Interviewer: How does a small protein grip a surface where acidic side chains sit among aromatic and aliphatic ones? The charges need water or polar partners, while the hydrocarbon favors burial. That is the problem this site on a histidine kinase from Halobacteria poses for a 64-residue minibinder.

The target sequence is: MGGEKTLNETLLRIVAERLGSLSIVDTVRVFPYEKPDAVVAEFVADYYPEDVRRVELECRVYTNGDFSITYREVRSSTDWMARWDRHANPHNNRDHYHEPPRARTDDAVDASYPDDVLEVVSVVLSDVDDRLGDVWDDTPAE

The starting binder is: GEKKVKYYLRLPEFDEEKILEFVNRVLAKFNPEDIISVTVKLLESEKGEINVFVIVRAREGGLR

Here is the predicted structure of the unmutated complex.
């Protein structure tokens, strides 16, 4: 697959606007602002247990339809990460999910995502919402 | 000293009575004189679920 894998600046700005409209999101950064490589949303810290210091969603979207979306809980202990990936490969299934808690390369399993990256963002956000409930199951204070 | 304790409840939909019961159950864990502040936050999911957060700031070592 020759040549073209450049970041989709227009789509990244659309993603940033969508993430910025969410109540769970505190801030959104488009980095670098003038020529975006990534969108990073930081979630509202009050919605997470105390040992979770920061929660972020980082999105990279390419003109060939590829993407990489990473969810990360930065913890006092070991971080918790998941990653949703699409890499162009004309001979193989290119959709992969890197399983939590480490989201390592060898944690990859086959996945199937919608063709439309904005629909992929919807899938990811649904998983993030489910994770919000799960994160409290580990340390509920009752 | 001061400590900050967070409590969480997820409900399938807005339910004022269950939210109030939850808040009262949380507050019952503390002597009233030790409570500095109580913050209650609600976050609605796209599915219509209600996440309830109760954040209590309290004096350390006040329970006996």
């Amino acid at each position: 697959m020759g040549g073209e894998k450049t970041l989709n600046e227009t789509l990244l700005r659309i993603v940033a606007e969508r993430l910025g409209s969410l109540s769970i999101v505190d801030t959104v950064r488009v980095f670098p602002y003038e020529k975006p490589d990534a969108v990073v949303a930081e979630f509202v810290a009050d919605y997470y247990p105390e040992d979770v210091r920061r929660v972020e969603l980082e999105c990279r979207v390419y003109t060939n339809g590829d993407f990489s979306i990473t969810y990360r809980e930065v913890r006092s202990s070991t971080d918790w990460m998941a990653r949703w990936d699409r890499h162009a490969n004309p001979h193989n299934n290119r959709d992969h999910y890197h399983e939590p808690p480490r989201a390592r390369t060898d944690d990859a399993v086959d996945a199937s995502y919608p063709d439309d990256v904005l629909e992929v963002v919807s899938v990811v956000l649904s998983d993030v919402d489910d994770r919000l409930g799960d994160v409290w199951d580990d340390t509920p204070a009752e | 000293g001061e400590k900050k304790v967070k409590y969480y409840l997820r409900l399938p939909e807005f339910d004022e009575e269950k939210i109030l019961e939850f808040v009262n159950r949380v507050l019952a864990k503390f002597n009233p004189e030790d409570i500095i502040s109580v913050t209650v936050k609600l976050l609605e999911s796209e599915k219509g679920e209600i996440n309830v957060f109760v954040i209590v700031r309290a004096r350390e070592g006040g329970l006996r």

Designer: The binder faces the site mainly with three strands. Every structure and every change in binding here is a prediction, with no measurement behind it. Each trial is compared with the best design so far, called the reference.

Interviewer: The first trial changes Leu43 to Ala, on the binder's second strand. What happens?

Designer: The leucine rests against the target's Ser23, Ile24 and Tyr47. With alanine, computed binding goes up, and this becomes the reference. Ala43 only grazes the first two, but binder Lys6, Tyr8 and Ser45 gain contacts with target Asp46, Leu132 and Asp129 respectively, while binder Arg10 and Lys41 lose salt bridges. A smaller side chain may let the sheet settle differently.

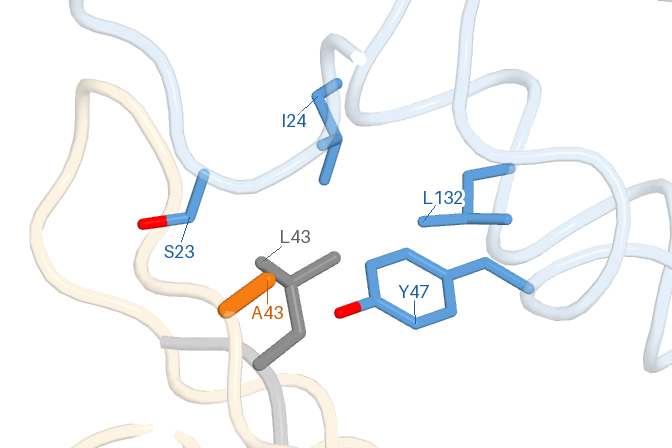
Leu43 to Ala, with the old side chain gray, the new one orange, and target Ser23, Ile24, Tyr47 and Leu132 blue. In every panel, a dashed line is a polar contact in that particular model; a bond that most other predictions lack is treated as absent in the text.

Interviewer: What about Ile55 to Arg, on the third strand?

Designer: The isoleucine lies against target Asp46. Predicted affinity falls sharply. Arginine does form a salt bridge with that aspartate, but binder Lys4 loses its own, and binder Ser45 and Glu46 lose contacts with target Asp129. The new pairing probably costs more elsewhere than it earns.

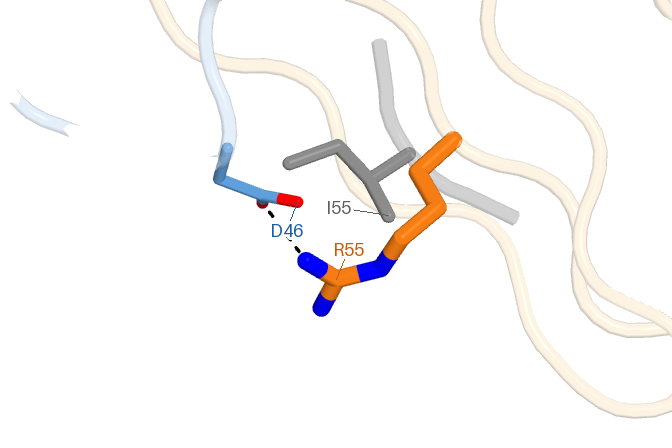
Ile55 to Arg beside target Asp46.

Interviewer: And Glu46 to Gln together with Gly62 to Ala, both in binder loops?

Designer: Glu46 makes a salt bridge with target Arg18, touches target Leu125 and has a backbone hydrogen bond to target Asp129. Gly62 has no lasting contact. The modelled interaction gets stronger, and both substitutions are kept. Glutamine retains those contacts except the salt bridge, and Ala62 stays off the target. Removing a negative charge near an acidic helix may help, though neither change is tested alone.

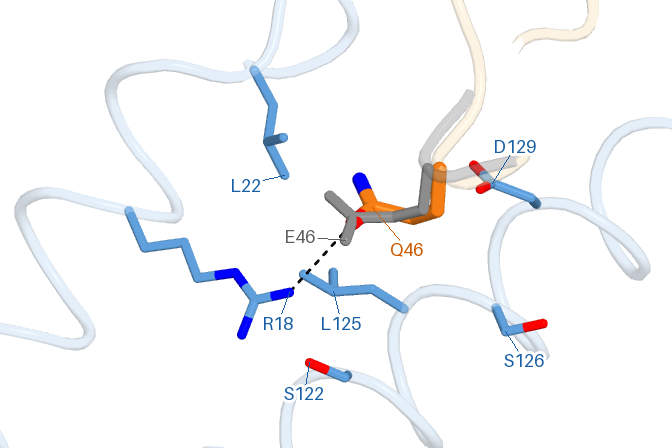
Glu46 to Gln near target Arg18, Leu125, Ser126 and Asp129.

Interviewer: What if that Gln46 goes to Ile?

Designer: Glutamine holds the contacts with target Leu125 and Asp129. Computed binding goes down a long way. Isoleucine still meets the leucine, but the backbone hydrogen bond disappears and binder Glu49 ends up near the like-charged Asp129. A branched, nonpolar residue may shift this loop unfavorably.

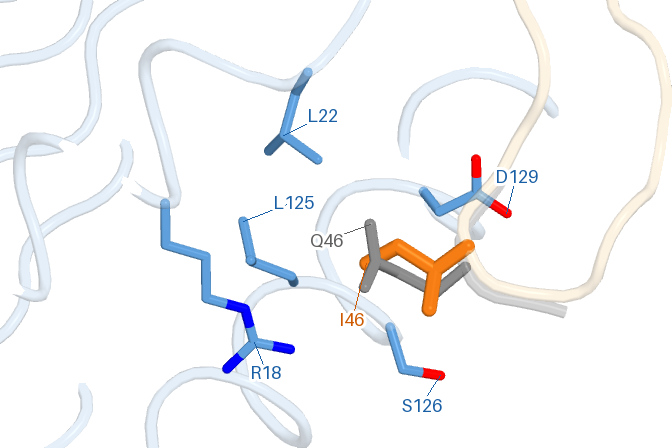
Gln46 to Ile near target Arg18, Leu125 and Asp129.

Interviewer: How do Val5 to Tyr and Ser45 to Thr fare together?

Designer: Val5, on the first strand, has no persistent target contact, and Ser45, on the second, sits against target Asp129. Predicted affinity rises, so the reference takes both. Threonine keeps that contact, and Tyr5 brushes target Glu142. Threonine's preference for strands could steady the binder, but the contacts don't show which substitution helps.

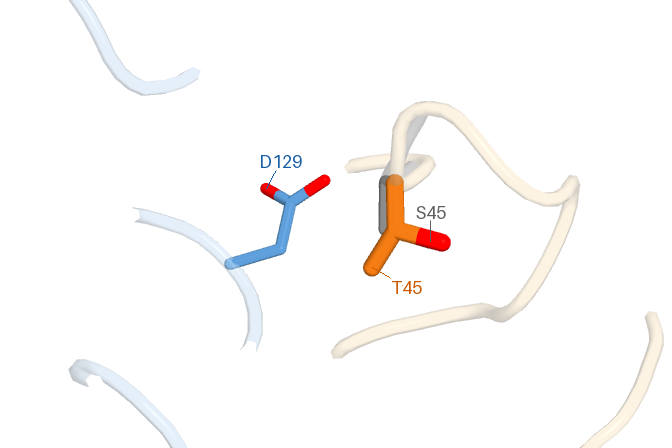
Ser45 to Thr beside target Asp129.

Interviewer: Then Tyr7 to Phe with Phe53 to Leu?

Designer: Tyr7, on the first strand, skims target Trp136 and Glu142, while Phe53, on the third, presses on target Tyr47 and Leu132. The modelled interaction gets much weaker. Phe7 skims only the glutamate, and Leu53 trades target Leu132 for Trp136. Binder Lys4 and Lys6 also move their salt bridges from target Asp46 to Glu50. Losing the ring at 53 may reseat the sheet, although either substitution could be responsible.

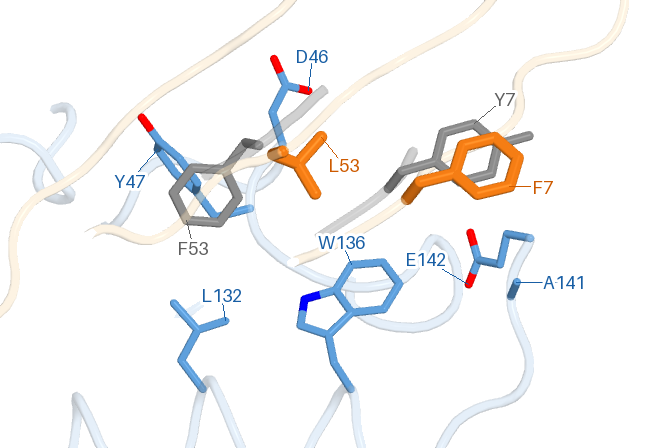
Phe53 to Leu and Tyr7 to Phe, with target Tyr47, Leu132, Trp136 and Glu142.

Interviewer: What does Thr45 to His do?

Designer: The threonine sits against target Asp129. Here predicted affinity falls steeply. No reliable bound arrangement emerges, so there are no new contacts to read. Since serine and threonine both fit, the ring may simply be too bulky.

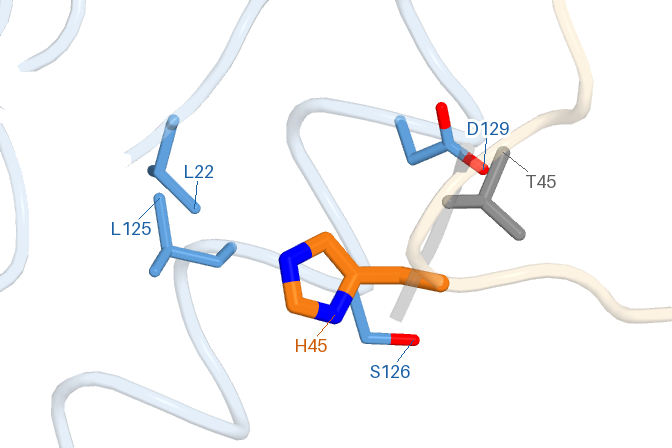
Thr45 to His among target Leu22, Leu125, Ser126 and Asp129.

Interviewer: And Leu42 to Gln, also on the second strand?

Designer: That leucine only just reaches target Ser23. Computed binding is essentially unchanged, and the reference keeps leucine. Glutamine makes the same glancing contact, which suggests this side chain contributes little to the interface.

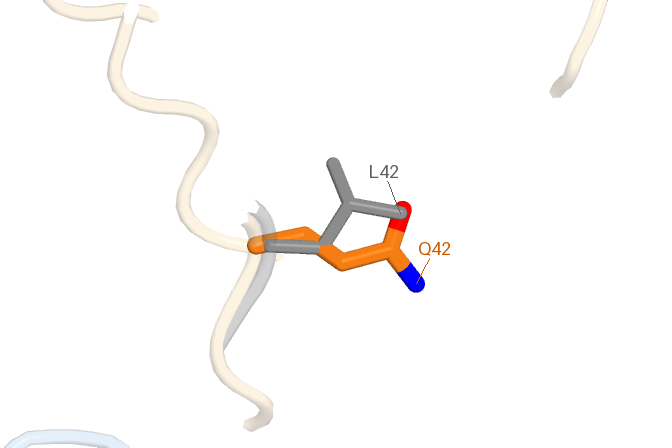
Leu42 to Gln, with no target residue near enough to draw.

Interviewer: Suppose Tyr8 goes to Val and Lys47 to Tyr.

Designer: Tyr8, on the first strand, lies across Leu132, Gly133 and Trp136 of a target helix. Lys47, in a loop, lightly touches target Ser126 and Asp130. The pair makes the modelled interaction far weaker, and the binder cannot be placed with confidence. Valine is probably too short to cover that helical patch, but the loop change may also hurt.

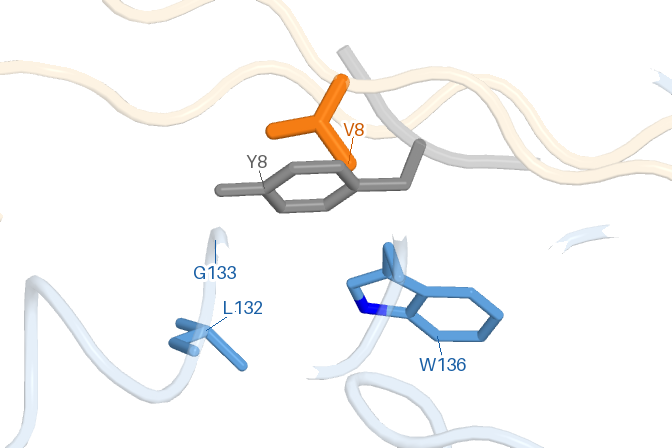
Tyr8 to Val facing target Leu132, Gly133 and Trp136.

Interviewer: What comes of Lys6 to Arg with Asn51 to Leu?

Designer: Lys6, on the first strand, leans on target Trp136 and Asp46, forms a salt bridge with the latter, and hydrogen bonds to the backbone of target Tyr48. Asn51, on the third, grazes target Leu132. Computed binding goes down heavily. Arginine keeps all but the hydrogen bond, and Leu51 brushes target Ile24 and Leu132. These small differences don't readily explain so large a loss.

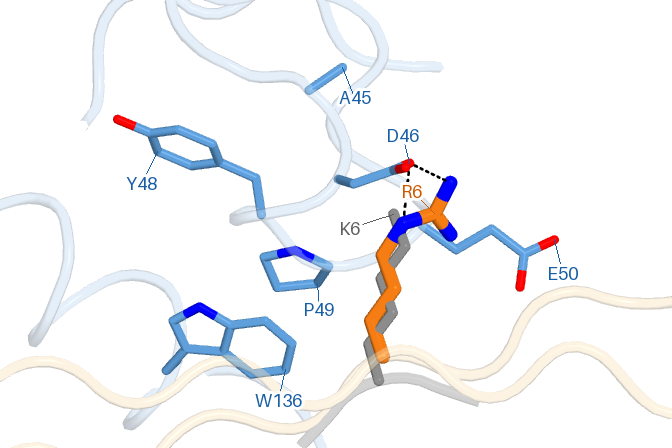
Lys6 to Arg near target Asp46, Tyr48, Glu50 and Trp136.

Interviewer: How about Tyr8 to Phe with Ile55 to Asn?

Designer: The tyrosine covers target Leu132, Gly133 and Trp136, and the isoleucine meets target Asp46. Predicted affinity holds about level, and the reference stays. Phe8 still contacts the leucine and tryptophan, while Asn55 scarcely reaches the aspartate. Unless the two effects cancel, both the tyrosine hydroxyl and close packing at 55 seem dispensable.

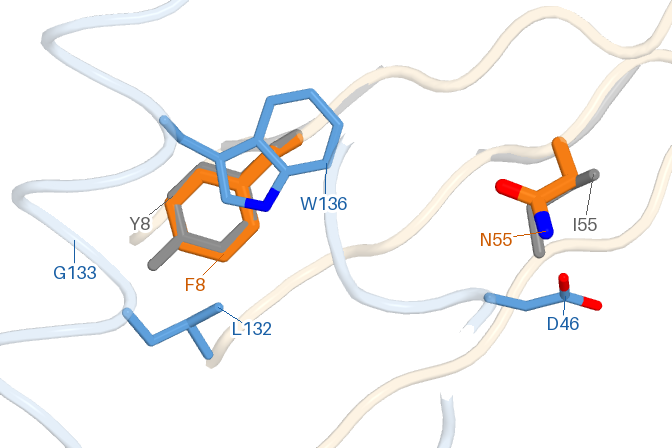
Tyr8 to Phe and Ile55 to Asn, with target Asp46, Leu132, Gly133 and Trp136.

Interviewer: And Tyr8 to Gln alone?

Designer: The tyrosine spans that same helical patch, and without it the modelled interaction gets markedly weaker. Glutamine reaches only target Trp136. Glycine has no side chain, so target Gly133 likely leaves a shallow hollow that a flat ring covers better than a flexible polar chain.

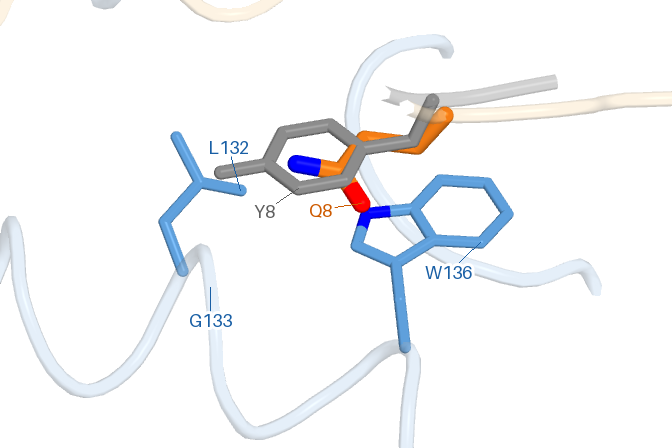
Tyr8 to Gln beside target Leu132, Gly133 and Trp136.

Interviewer: What happens with Phe53 to Tyr?

Designer: The phenylalanine contacts target Tyr47 and Leu132. Adding the hydroxyl makes predicted affinity fall a long way. The ring keeps target Tyr47 but exchanges Leu132 for Trp136, as leucine at this position does, and binder Tyr8 also loses target Leu132. There may be no room or polar partner for the hydroxyl, forcing the ring to shift.

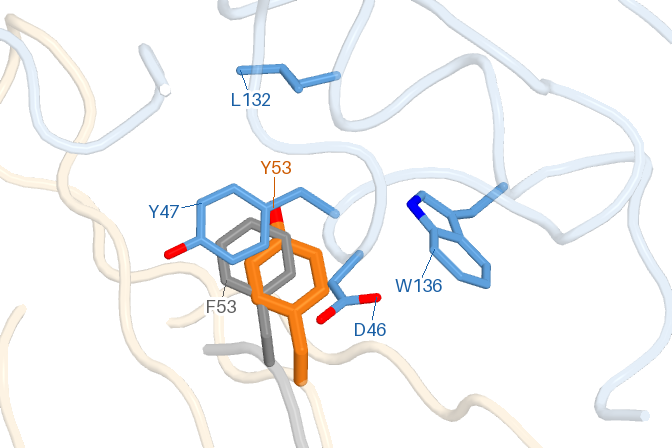
Phe53 to Tyr among target Asp46, Tyr47, Leu132 and Trp136.

Interviewer: What about Tyr8 to Leu?

Designer: Again the starting point is a ring over target Leu132, Gly133 and Trp136. Computed binding goes down sharply. Leucine, like glutamine, retains only the tryptophan. Being hydrophobic is apparently insufficient, and the tolerance for phenylalanine points to the ring's shape and reach.

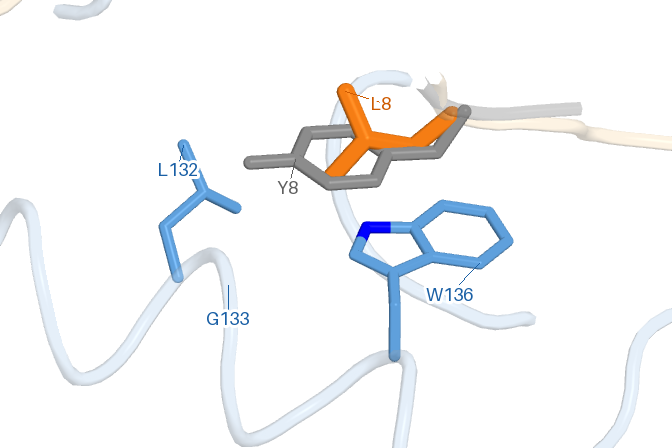
Tyr8 to Leu facing target Leu132, Gly133 and Trp136.

Interviewer: And Lys6 to Arg by itself?

Designer: The lysine engages target Asp46, Trp136 and the Tyr48 backbone. The modelled interaction is about as strong as before, so lysine stays. Arginine preserves the packing and salt bridge without the hydrogen bond, and binder Ile55 gains contact with target Tyr47. This suggests the earlier paired loss comes from Asn51 to Leu, alone or in combination with the arginine.

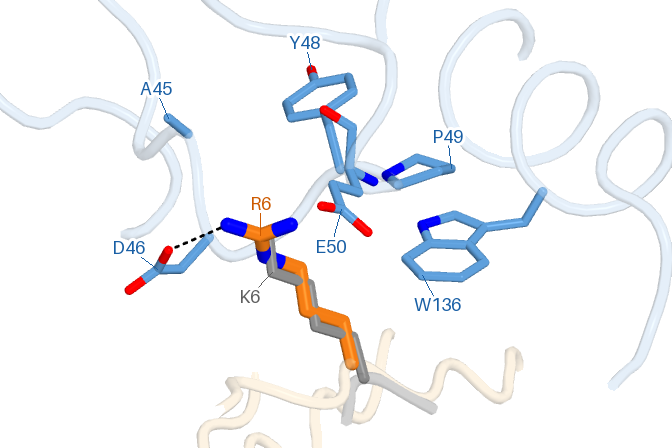
Lys6 to Arg beside target Asp46, Tyr48 and Trp136.

Interviewer: How does Tyr8 to Lys with Arg10 to Ser turn out?

Designer: Tyr8 covers its helical patch, and Arg10, on the same strand, hydrogen bonds to the backbone of target Asp129. Predicted affinity falls greatly, with no dependable bound structure to inspect. Loss of the ring would fit the other results at position 8, though the serine's share is unknown.

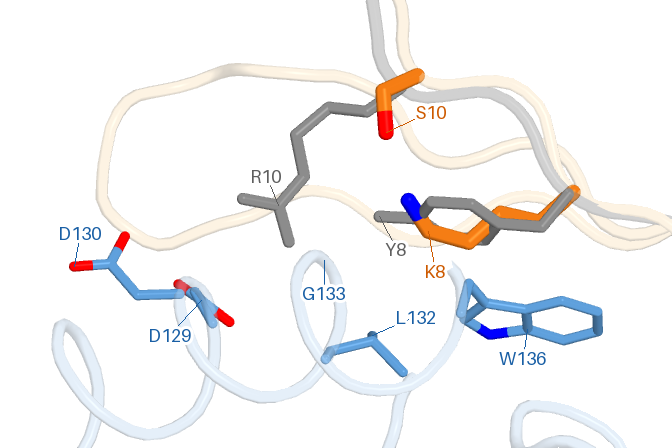
Tyr8 to Lys and Arg10 to Ser, with target Asp129, Leu132, Gly133 and Trp136.

Interviewer: Which design is best overall?

Designer: The one carrying Val5 to Tyr, Leu43 to Ala, Ser45 to Thr, Glu46 to Gln and Gly62 to Ala. Its computed binding is far above that of the start, and its interface is predicted with confidence.

Its sequence is: GEKKYKYYLRLPEFDEEKILEFVNRVLAKFNPEDIISVTVKLAETQKGEINVFVIVRAREGALR

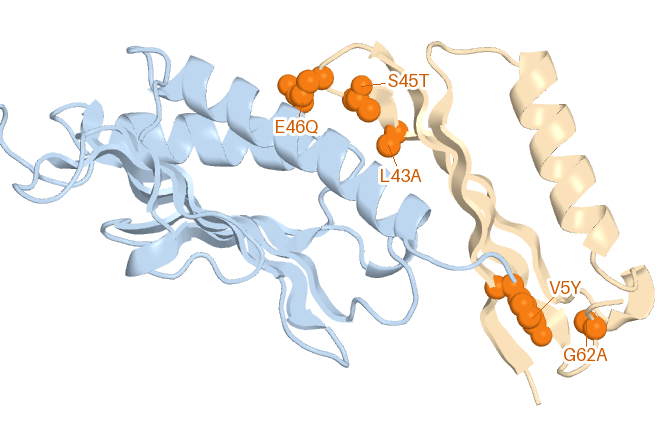
The whole final complex, with the target pale blue, the binder pale orange and side chains that differ from the start as orange spheres.

Interviewer: So what does this target want from a binder?

Designer: The predictions favor two aromatic anchors: tyrosine, or probably phenylalanine, at binder position 8 against target Leu132 and Trp136, and phenylalanine at 53 against target Tyr47 and Leu132. Beside them, binder Lys4 and a lysine or arginine at 6 pair with target Asp46, while binder Arg10 reaches the backbone of target Asp129.

They also favor small residues on the binder's second strand, alanine at 43 and threonine or serine at 45. Glutamine suits binder position 46, where in the final model it hydrogen bonds to target Arg18, rests on target Leu125 and Ser126, and keeps the backbone hydrogen bond with target Asp129.

On the binder, they argue against a nonaromatic residue at 8, tyrosine at 53, histidine at 45, isoleucine at 46 and arginine at 55, and less certainly against leucine at 51 or 53. Even on this acidic surface, preserving the fit of the sheet appears to matter more to predicted affinity than adding a positive charge.